User: The target is a response regulator receiver protein from Syntrophobacter fumaroxidans: MRSFGGLRAGFQGVVMALVLVLDDERDACQLMARIISSFGHEVKAFTDSEEALKWVTRVEPDLALLDVGLRGSYGIDVVDRFLRIRPKLKAILITGYPSMATAGEAFHSGTLDLLVKPVELDELEARVRLALGLIK

The starting nanobody, numbered sequentially along its chain, is: QVQLQESGGGLVQAGGSLRLSCAASGTISSLYVVGWYRQAPGKERELVAGIFSSGRTFYADSVKSRFTISRDNAKNTVYLQMNSLKPEDTAVYYCAALRSLFSSPAYWGQGTQVTVSS

A model of the two together, with the target as the first chain:
């Protein structure tokens, strides 16, 4: 049995966060949800940006992972809409465009991080922990 | 380029076991993730299990403790051991591989049918 503290604590005292995952490609979205869950966090996953945006009006996640895609809303537009609803929301924008004029370069705050594909598992885990304030 | 070929599907009674194989034409350990998806009639495709190049594994909640994924680099093959099979496990099972995290799977097998009778 594990104790709770600060944010929600998981089984072994690991802090459990609520992480929103948005990826308009369903197979990749399912994979990402499983990866984030394996880090010990609770995940709410969406393939549709409008459904995710509705959800954040009711629930504030600790972190949003947003995969920039071409099938729906562009990631920059989606990030902007999330921040209009939740101005202090921490986000990681994930993109295949390394030379990038992406949302990460357009924003001033430390609430938005940018990961350029390909992303290694250990790097993702570290960036998630960093964004959640679990490491410096 | 990698080509994937599944085998080991078939008809089995509830409570039984099957072992699926996914043989790759290229070096399978160099792929970022190799995994199994399944699609039941009238349902959307869902991720079942995966194995990373590091050897780390993950499973869908519906199959945890019943299914085990493993990799044999010498045979360039990924296996899915499916135990305690239930009728709801009936589906076409697809092997898929990803070149990078956050990508759609780049390589897909043709699928193998698993049918679990009650």
């Amino acid at each position: 049995m594990r104790s709770f503290g600060g944010l929600r604590a998981g089984f072994q005292g690991v802090v459990m966060a609520l992480v929103l995952v948005l990826d308009d490609e369903r197979d990749a979205c399912q994979l990402m949800a499983r990866i984030i869950s394996s880090f010990g966090h609770e995940v709410k996953a969406f393939t549709d940006s409008e459904e995710a945006l509705k959800w954040v009006t009711r629930v504030e996640p600790d972190l949003a992972l947003l995969d920039v895609g071409l099938r729906g809303s562009y990631g920059i537009d989606v990030v902007d809409r999330f921040l209009r609803i939740r101005p202090k929301l921490k986000a990681i924008l994930i993109t295949g465009y390394p030379s990038m004029a992406t949302a990460g370069e357009a924003f001033h705050s430390g609430t938005l991080d940018l990961l350029v594909k390909p992303v290694e598992l250990d790097e993702l885990e570290a960036r998630v922990r960093l964004a959640l304030g679990l490491i410096k | 380029q990698v080509q994937l070929q599944e085998s080991g599907g078939g008809l089995v009674q509830a409570g039984g076991s099957l072992r699926l194989s996914c043989a790759a034409s290229g070096t399978i350990s160099s792929l970022y993730v190799v995994g199994w998806y399944r699609q039941a009639p009238g349902k959307e495709r869902e991720l079942v299990a995966g194995i990373f190049s590091s050897g780390r594994t993950f499973y869908a909640d519906s199959v945890k403790s019943r299914f085990t994924i493993s990799r044999d680099n010498a045979k360039n093959t990924v296996y899915l051991q499916m135990n305690s099979l239930k009728p709801e496990d009936t589906a076409v099972y697809y092997c898929a591989a990803l070149r990078s995290l956050f990508s759609s799977p780049a390589y897909w097998g043709q699928g193998t049918q698993v049918t679990v009778s009650s």

All structures and effects on binding here are computed predictions, not measurements.

Would the F52V/F102R mutant outcompete the starting design?

Model: No, it is predicted to lose. Originally, the binder's F52 in CDR2 touches target I35 and L121, while F102 in CDR3 nestles among target M32, D67, I94, K117, V119 and L124. The mutant has no reliable pose. Burying a charge in that mostly hydrophobic pocket is probably costly, but the two mutations cannot be separated.

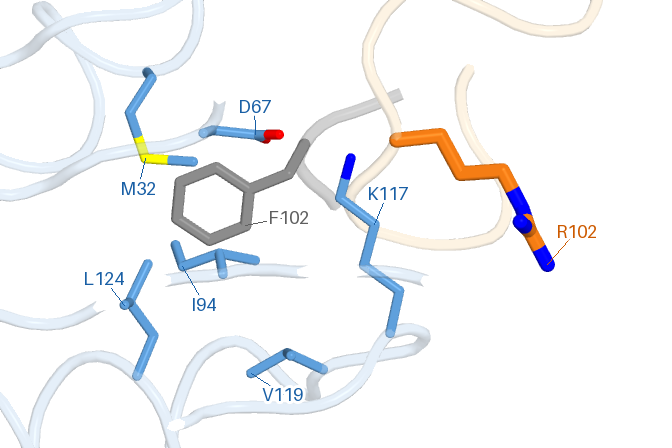
F102R is shown with the old side chain gray, the new one orange, and target M32, D67, I94, K117, V119 and L124 blue. In every panel, a dashed line is a polar contact in that particular model; the text follows the consensus of the predictions, so the two can differ.

User: Would R56E loosen the binder's grip?

Model: Yes, its modelled grip loosens. In CDR2, R56 lies against target L121 and forms a salt bridge with E125. Glutamate would presumably repel that acidic partner, and the mutant cannot be placed confidently.

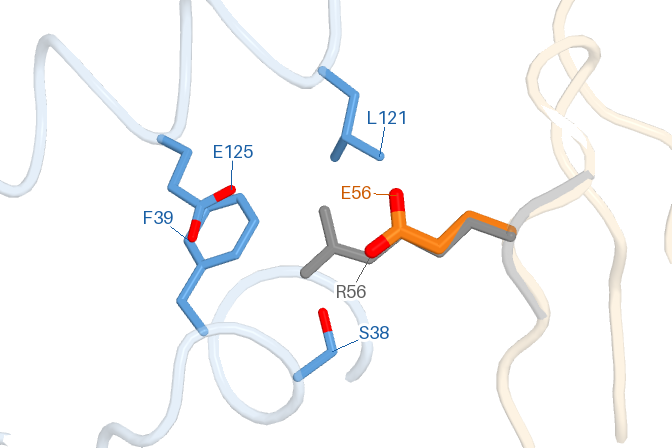
R56E is laid onto the earlier pose, beside target S38, F39, L121 and E125.

User: Does S100G gain or lose affinity?

Model: Neither; predicted affinity is about the same. S100 in CDR3 touches target P118, whereas glycine makes no steady contact, suggesting that serine contributes little. The starting design remains the running best.

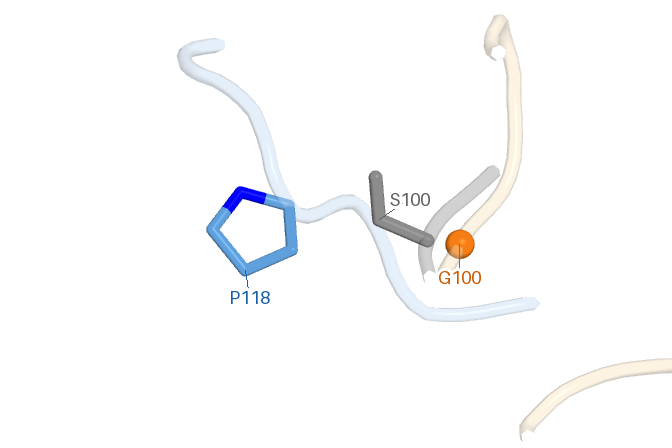
S100G is shown beside target P118.

User: Would Y32K outcompete the running best?

Model: Yes, it is predicted to, and it is carried forward. Y32 in CDR1 rests against target E120 and hydrogen-bonds to the backbone of L121. Lysine trades these contacts for a salt bridge with E120, so pairing charges appears more valuable here.

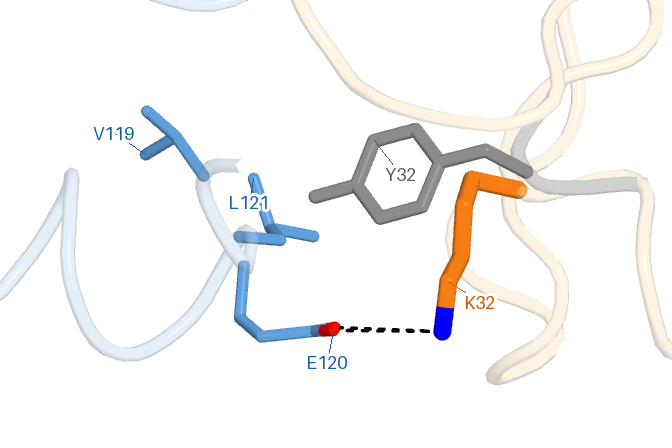
Y32K is shown with target V119, E120 and L121.

User: Would adding S100R cost the binder grip?

Model: Yes, its grip is expected to loosen, so serine stays. Both side chains touch target P118, and the contacts do not explain the loss.

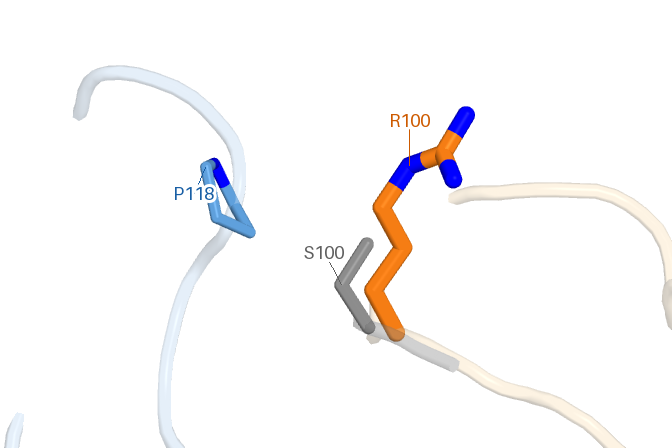
S100R is shown next to target P118.

User: Tell me whether L101S gains or loses affinity.

Model: It loses a great deal of predicted affinity. L101 in CDR3 sits against target V119 and L121, and the mutant has no dependable pose. Serine is probably too small and polar to cover that hydrophobic surface.

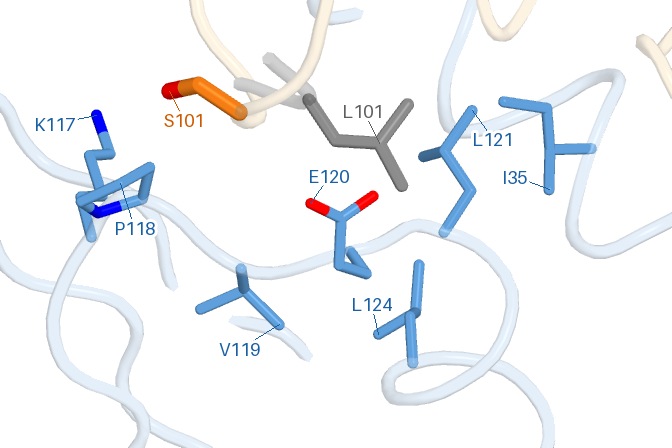
L101S is shown amid target residues including V119, L121 and L124.

User: Would S100Y/F102M beat the running best?

Model: Yes, it is predicted to win, and both mutations are kept. Y100 touches target P118 as serine did. M102 takes over phenylalanine's contacts with target M32, I94, V119 and L124, and its backbone hydrogen-bonds to K117. Elsewhere, binder V33 meets target L31, and binder F52 and R56 reach target S38, while contacts including R56's salt bridge disappear. Flexible methionine may fit the pocket better, or tyrosine may cover the proline better, but neither can be credited alone.

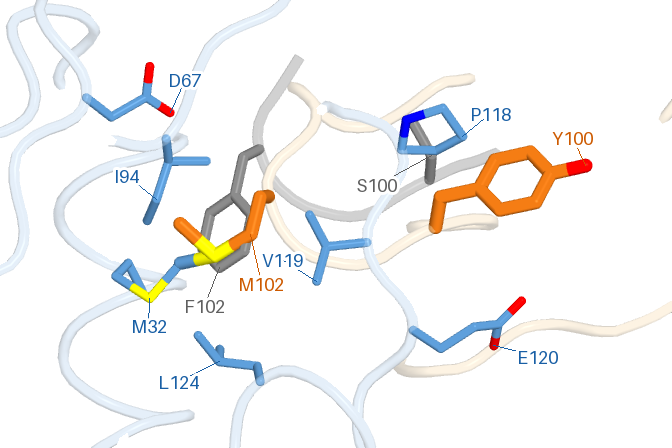
S100Y and F102M are shown with target residues including M32, I94, P118, V119 and L124.

User: If V33I/Y100S were made, would it lose grip?

Model: Yes, its computed grip loosens sharply. Binder position 33 in CDR1 still touches target L31, and position 100 still touches target P118. Binder F52 and R56 leave target S38, regaining L121 and E125 respectively. Crowding by isoleucine or loss of the tyrosine ring could be responsible, and neither mutation is kept.

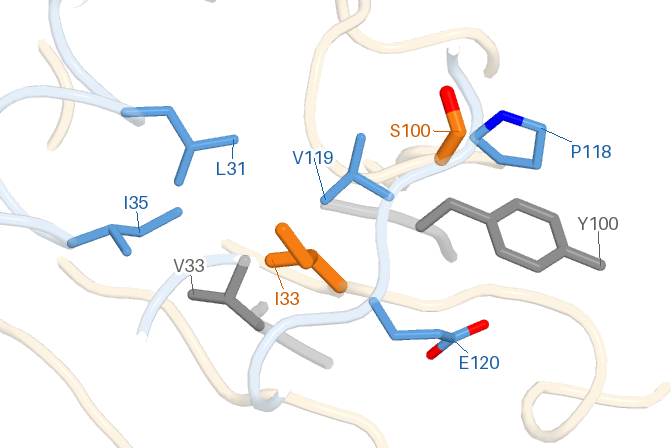
V33I and Y100S are shown with target L31, I35, P118, V119 and E120.

User: Does F58Y raise or lower affinity?

Model: It lowers predicted affinity greatly. F58 in CDR2 leans on target R34, and with tyrosine the binder's placement becomes uncertain. The added hydroxyl may lack room or a hydrogen-bond partner, though the contacts do not settle this.

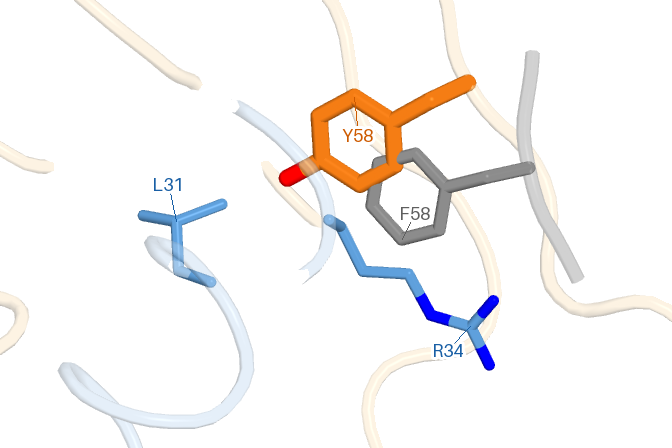
F58Y is shown beside target L31 and R34.

User: Would K32N outcompete the running best?

Model: No, it is predicted to lose badly. K32 forms a salt bridge with target E120, which the shorter, neutral asparagine cannot reproduce. No convincing pose emerges, consistent with that charge pair helping to anchor the binder.

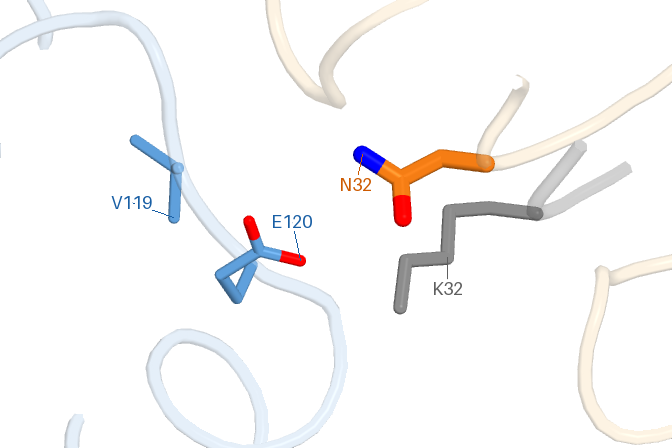
K32N is shown with target V119 and E120.

User: Would Y100R weaken the grip?

Model: No, the modelled grip tightens, making this the running best. Arginine keeps tyrosine's contact with target P118 and also reaches E120, whose negative charge may suit it, although no salt bridge appears. Arginine fared worse than serine when the binder had F102, so its value may depend on having M102 nearby.

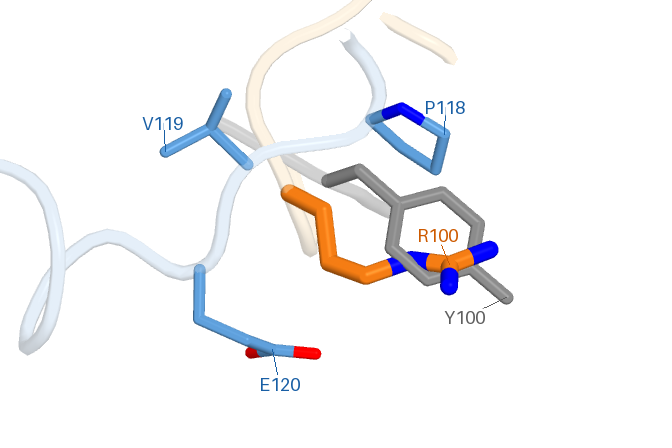
Y100R is shown with target P118, V119 and E120.

User: Tell me whether L101P gains or loses affinity.

Model: Its predicted affinity falls steeply. L101 now contacts target M32, V119, L121 and L124, and shares a backbone hydrogen bond with V119. The mutant lacks a trustworthy pose. Proline has no backbone NH to donate, restricts the loop and offers less hydrophobic reach, any of which could matter.

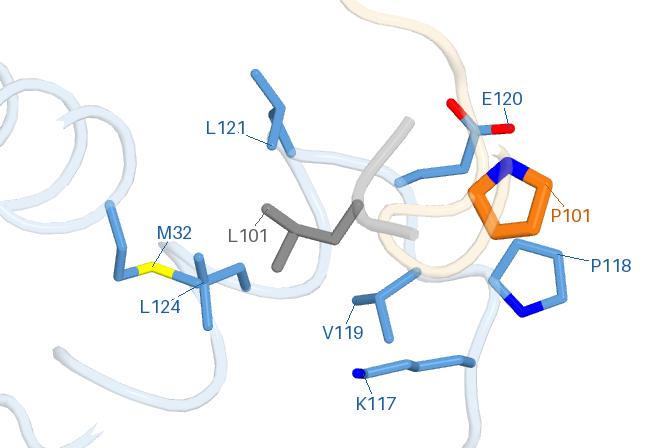
L101P is laid onto the earlier pose, near target M32, V119, L121 and L124.

User: Would L101K win against the running best?

Model: No, it is expected to lose by a wide margin. Lysine gives up leucine's hydrophobic partners and touches target P118 instead, plausibly because its charge resists burial. New contacts, including a salt bridge from binder K32 to target D122, do not compensate, and leucine stays.

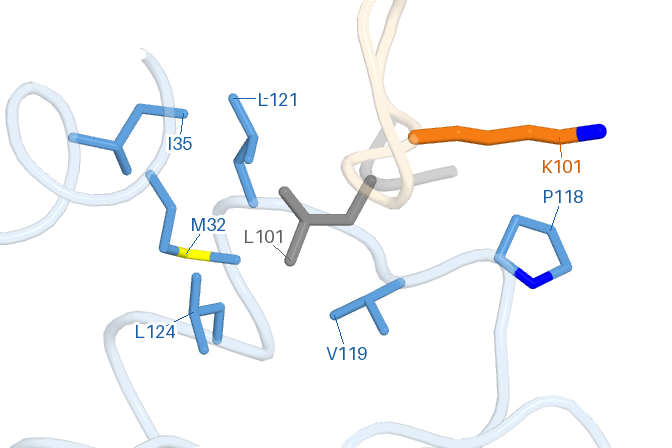
L101K is shown with target M32, I35, P118, V119, L121 and L124.

User: If L98H were made, would it lose grip?

Model: No, its predicted grip tightens, and it becomes the running best. Histidine at this CDR3 position touches target L31 just as leucine does, but the pose shifts. Binder K32 regains its salt bridge with target E120, which had lapsed, and framework L47 gains packing and a backbone hydrogen bond with target R34. A few contacts go, including binder Y37's hydrogen bond to target D27. The benefit may come from this resettling.

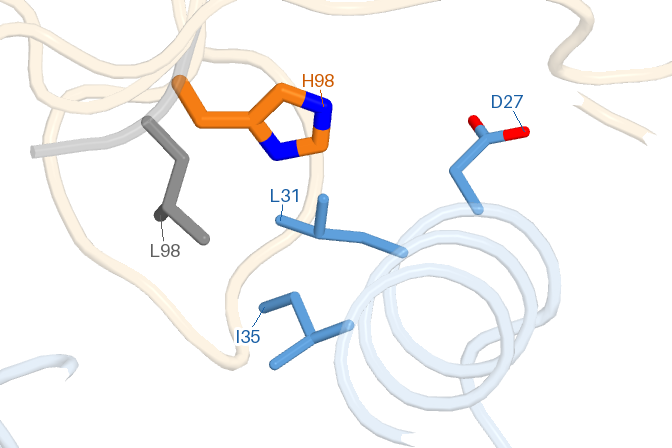
L98H is shown with target D27, L31 and I35.

User: Does H98Q gain or lose affinity?

Model: It loses much of its computed affinity, so histidine stays. H98 rests on target L31, while the glutamine mutant cannot be positioned reliably. A flexible amide may cover that leucine less well than either histidine's ring or the original leucine.

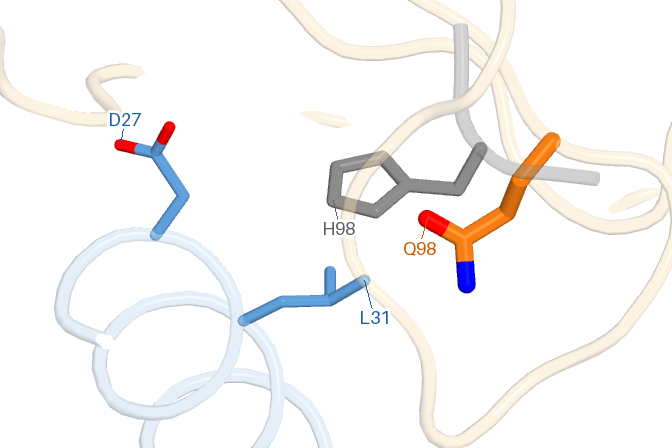
H98Q is shown beside target D27 and L31.

User: Would F52T outcompete the running best?

Model: Plausibly not; they are predicted to be evenly matched, and F52 stays. Phenylalanine contacts target I35 and L121, whereas threonine only grazes L121. Binder F58 picks up target I35 and binder R56 reaches target F39, which may offset the missing ring.

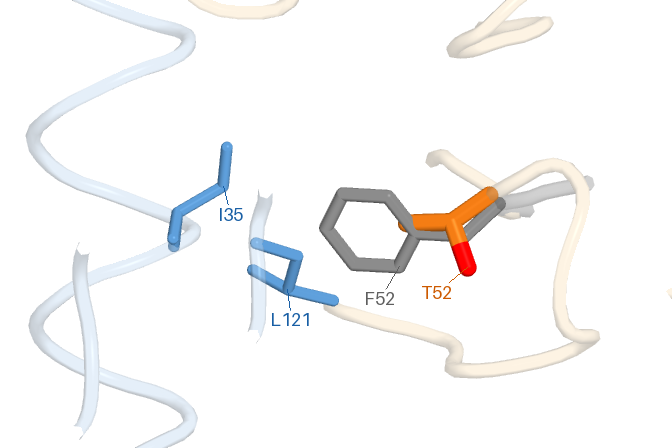
F52T is shown with target I35 and L121.

User: Would V33D/F52H lose grip on the target?

Model: Yes, its modelled grip loosens greatly. V33 touches target L31, but aspartate finds no stable partner. H52 keeps target L121 and loses I35, and binder M102 loses its hydrogen bond to target K117. Since position 52 tolerates threonine, a charge beside target L31 is the likelier culprit, but neither mutation is tested alone.

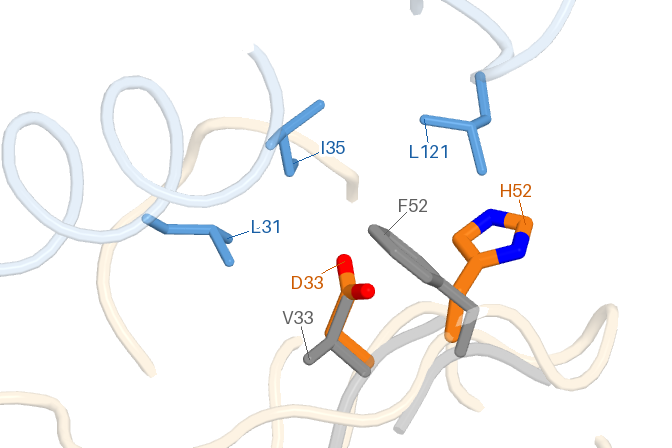
V33D and F52H are shown with target L31, I35 and L121.

User: Which design is best overall?

Model: The one carrying Y32K, L98H, S100R and F102M. It is predicted to bind far better than the starting design, with a confidently modelled interface.

Its sequence is: QVQLQESGGGLVQAGGSLRLSCAASGTISSLKVVGWYRQAPGKERELVAGIFSSGRTFYADSVKSRFTISRDNAKNTVYLQMNSLKPEDTAVYYCAAHRRLMSSPAYWGQGTQVTVSS

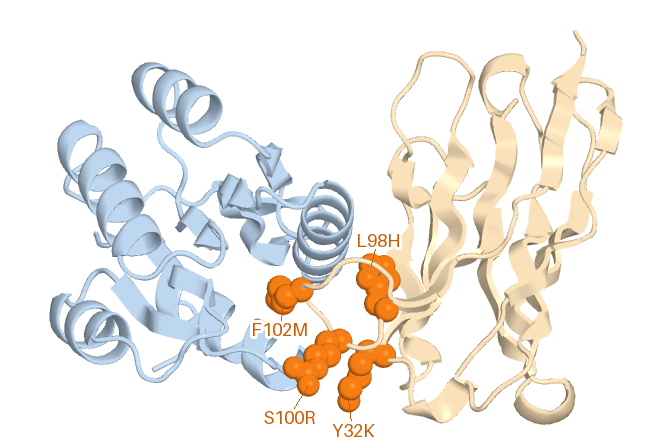
The final complex is shown with the target pale blue, the binder pale orange and the side chains that differ from the start as orange spheres.

User: What does this target want from a binder?

Model: The predictions favor a hydrophobic centre bordered by complementary charges. In CDR3, they favor leucine at 101 against target L121, and a hydrophobic side chain such as methionine at 102, among target M32, I94 and L124. Binder V33, L47, F58 and H98 gather around target L31.

Around that centre, they favor binder K32 paired with target E120 and binder R56 with target E125. Arginine at 100, on target P118, is favored alongside M102 but not F102. Framework E44 and R45 form salt bridges with target R26 and D27 respectively, though no mutant tests them.

The predictions disfavor serine, proline or lysine at binder position 101, asparagine at 32, glutamate at 56, tyrosine at 58 and glutamine at 98. Charges at 33 and 102 also look risky, although that evidence comes only from double mutants.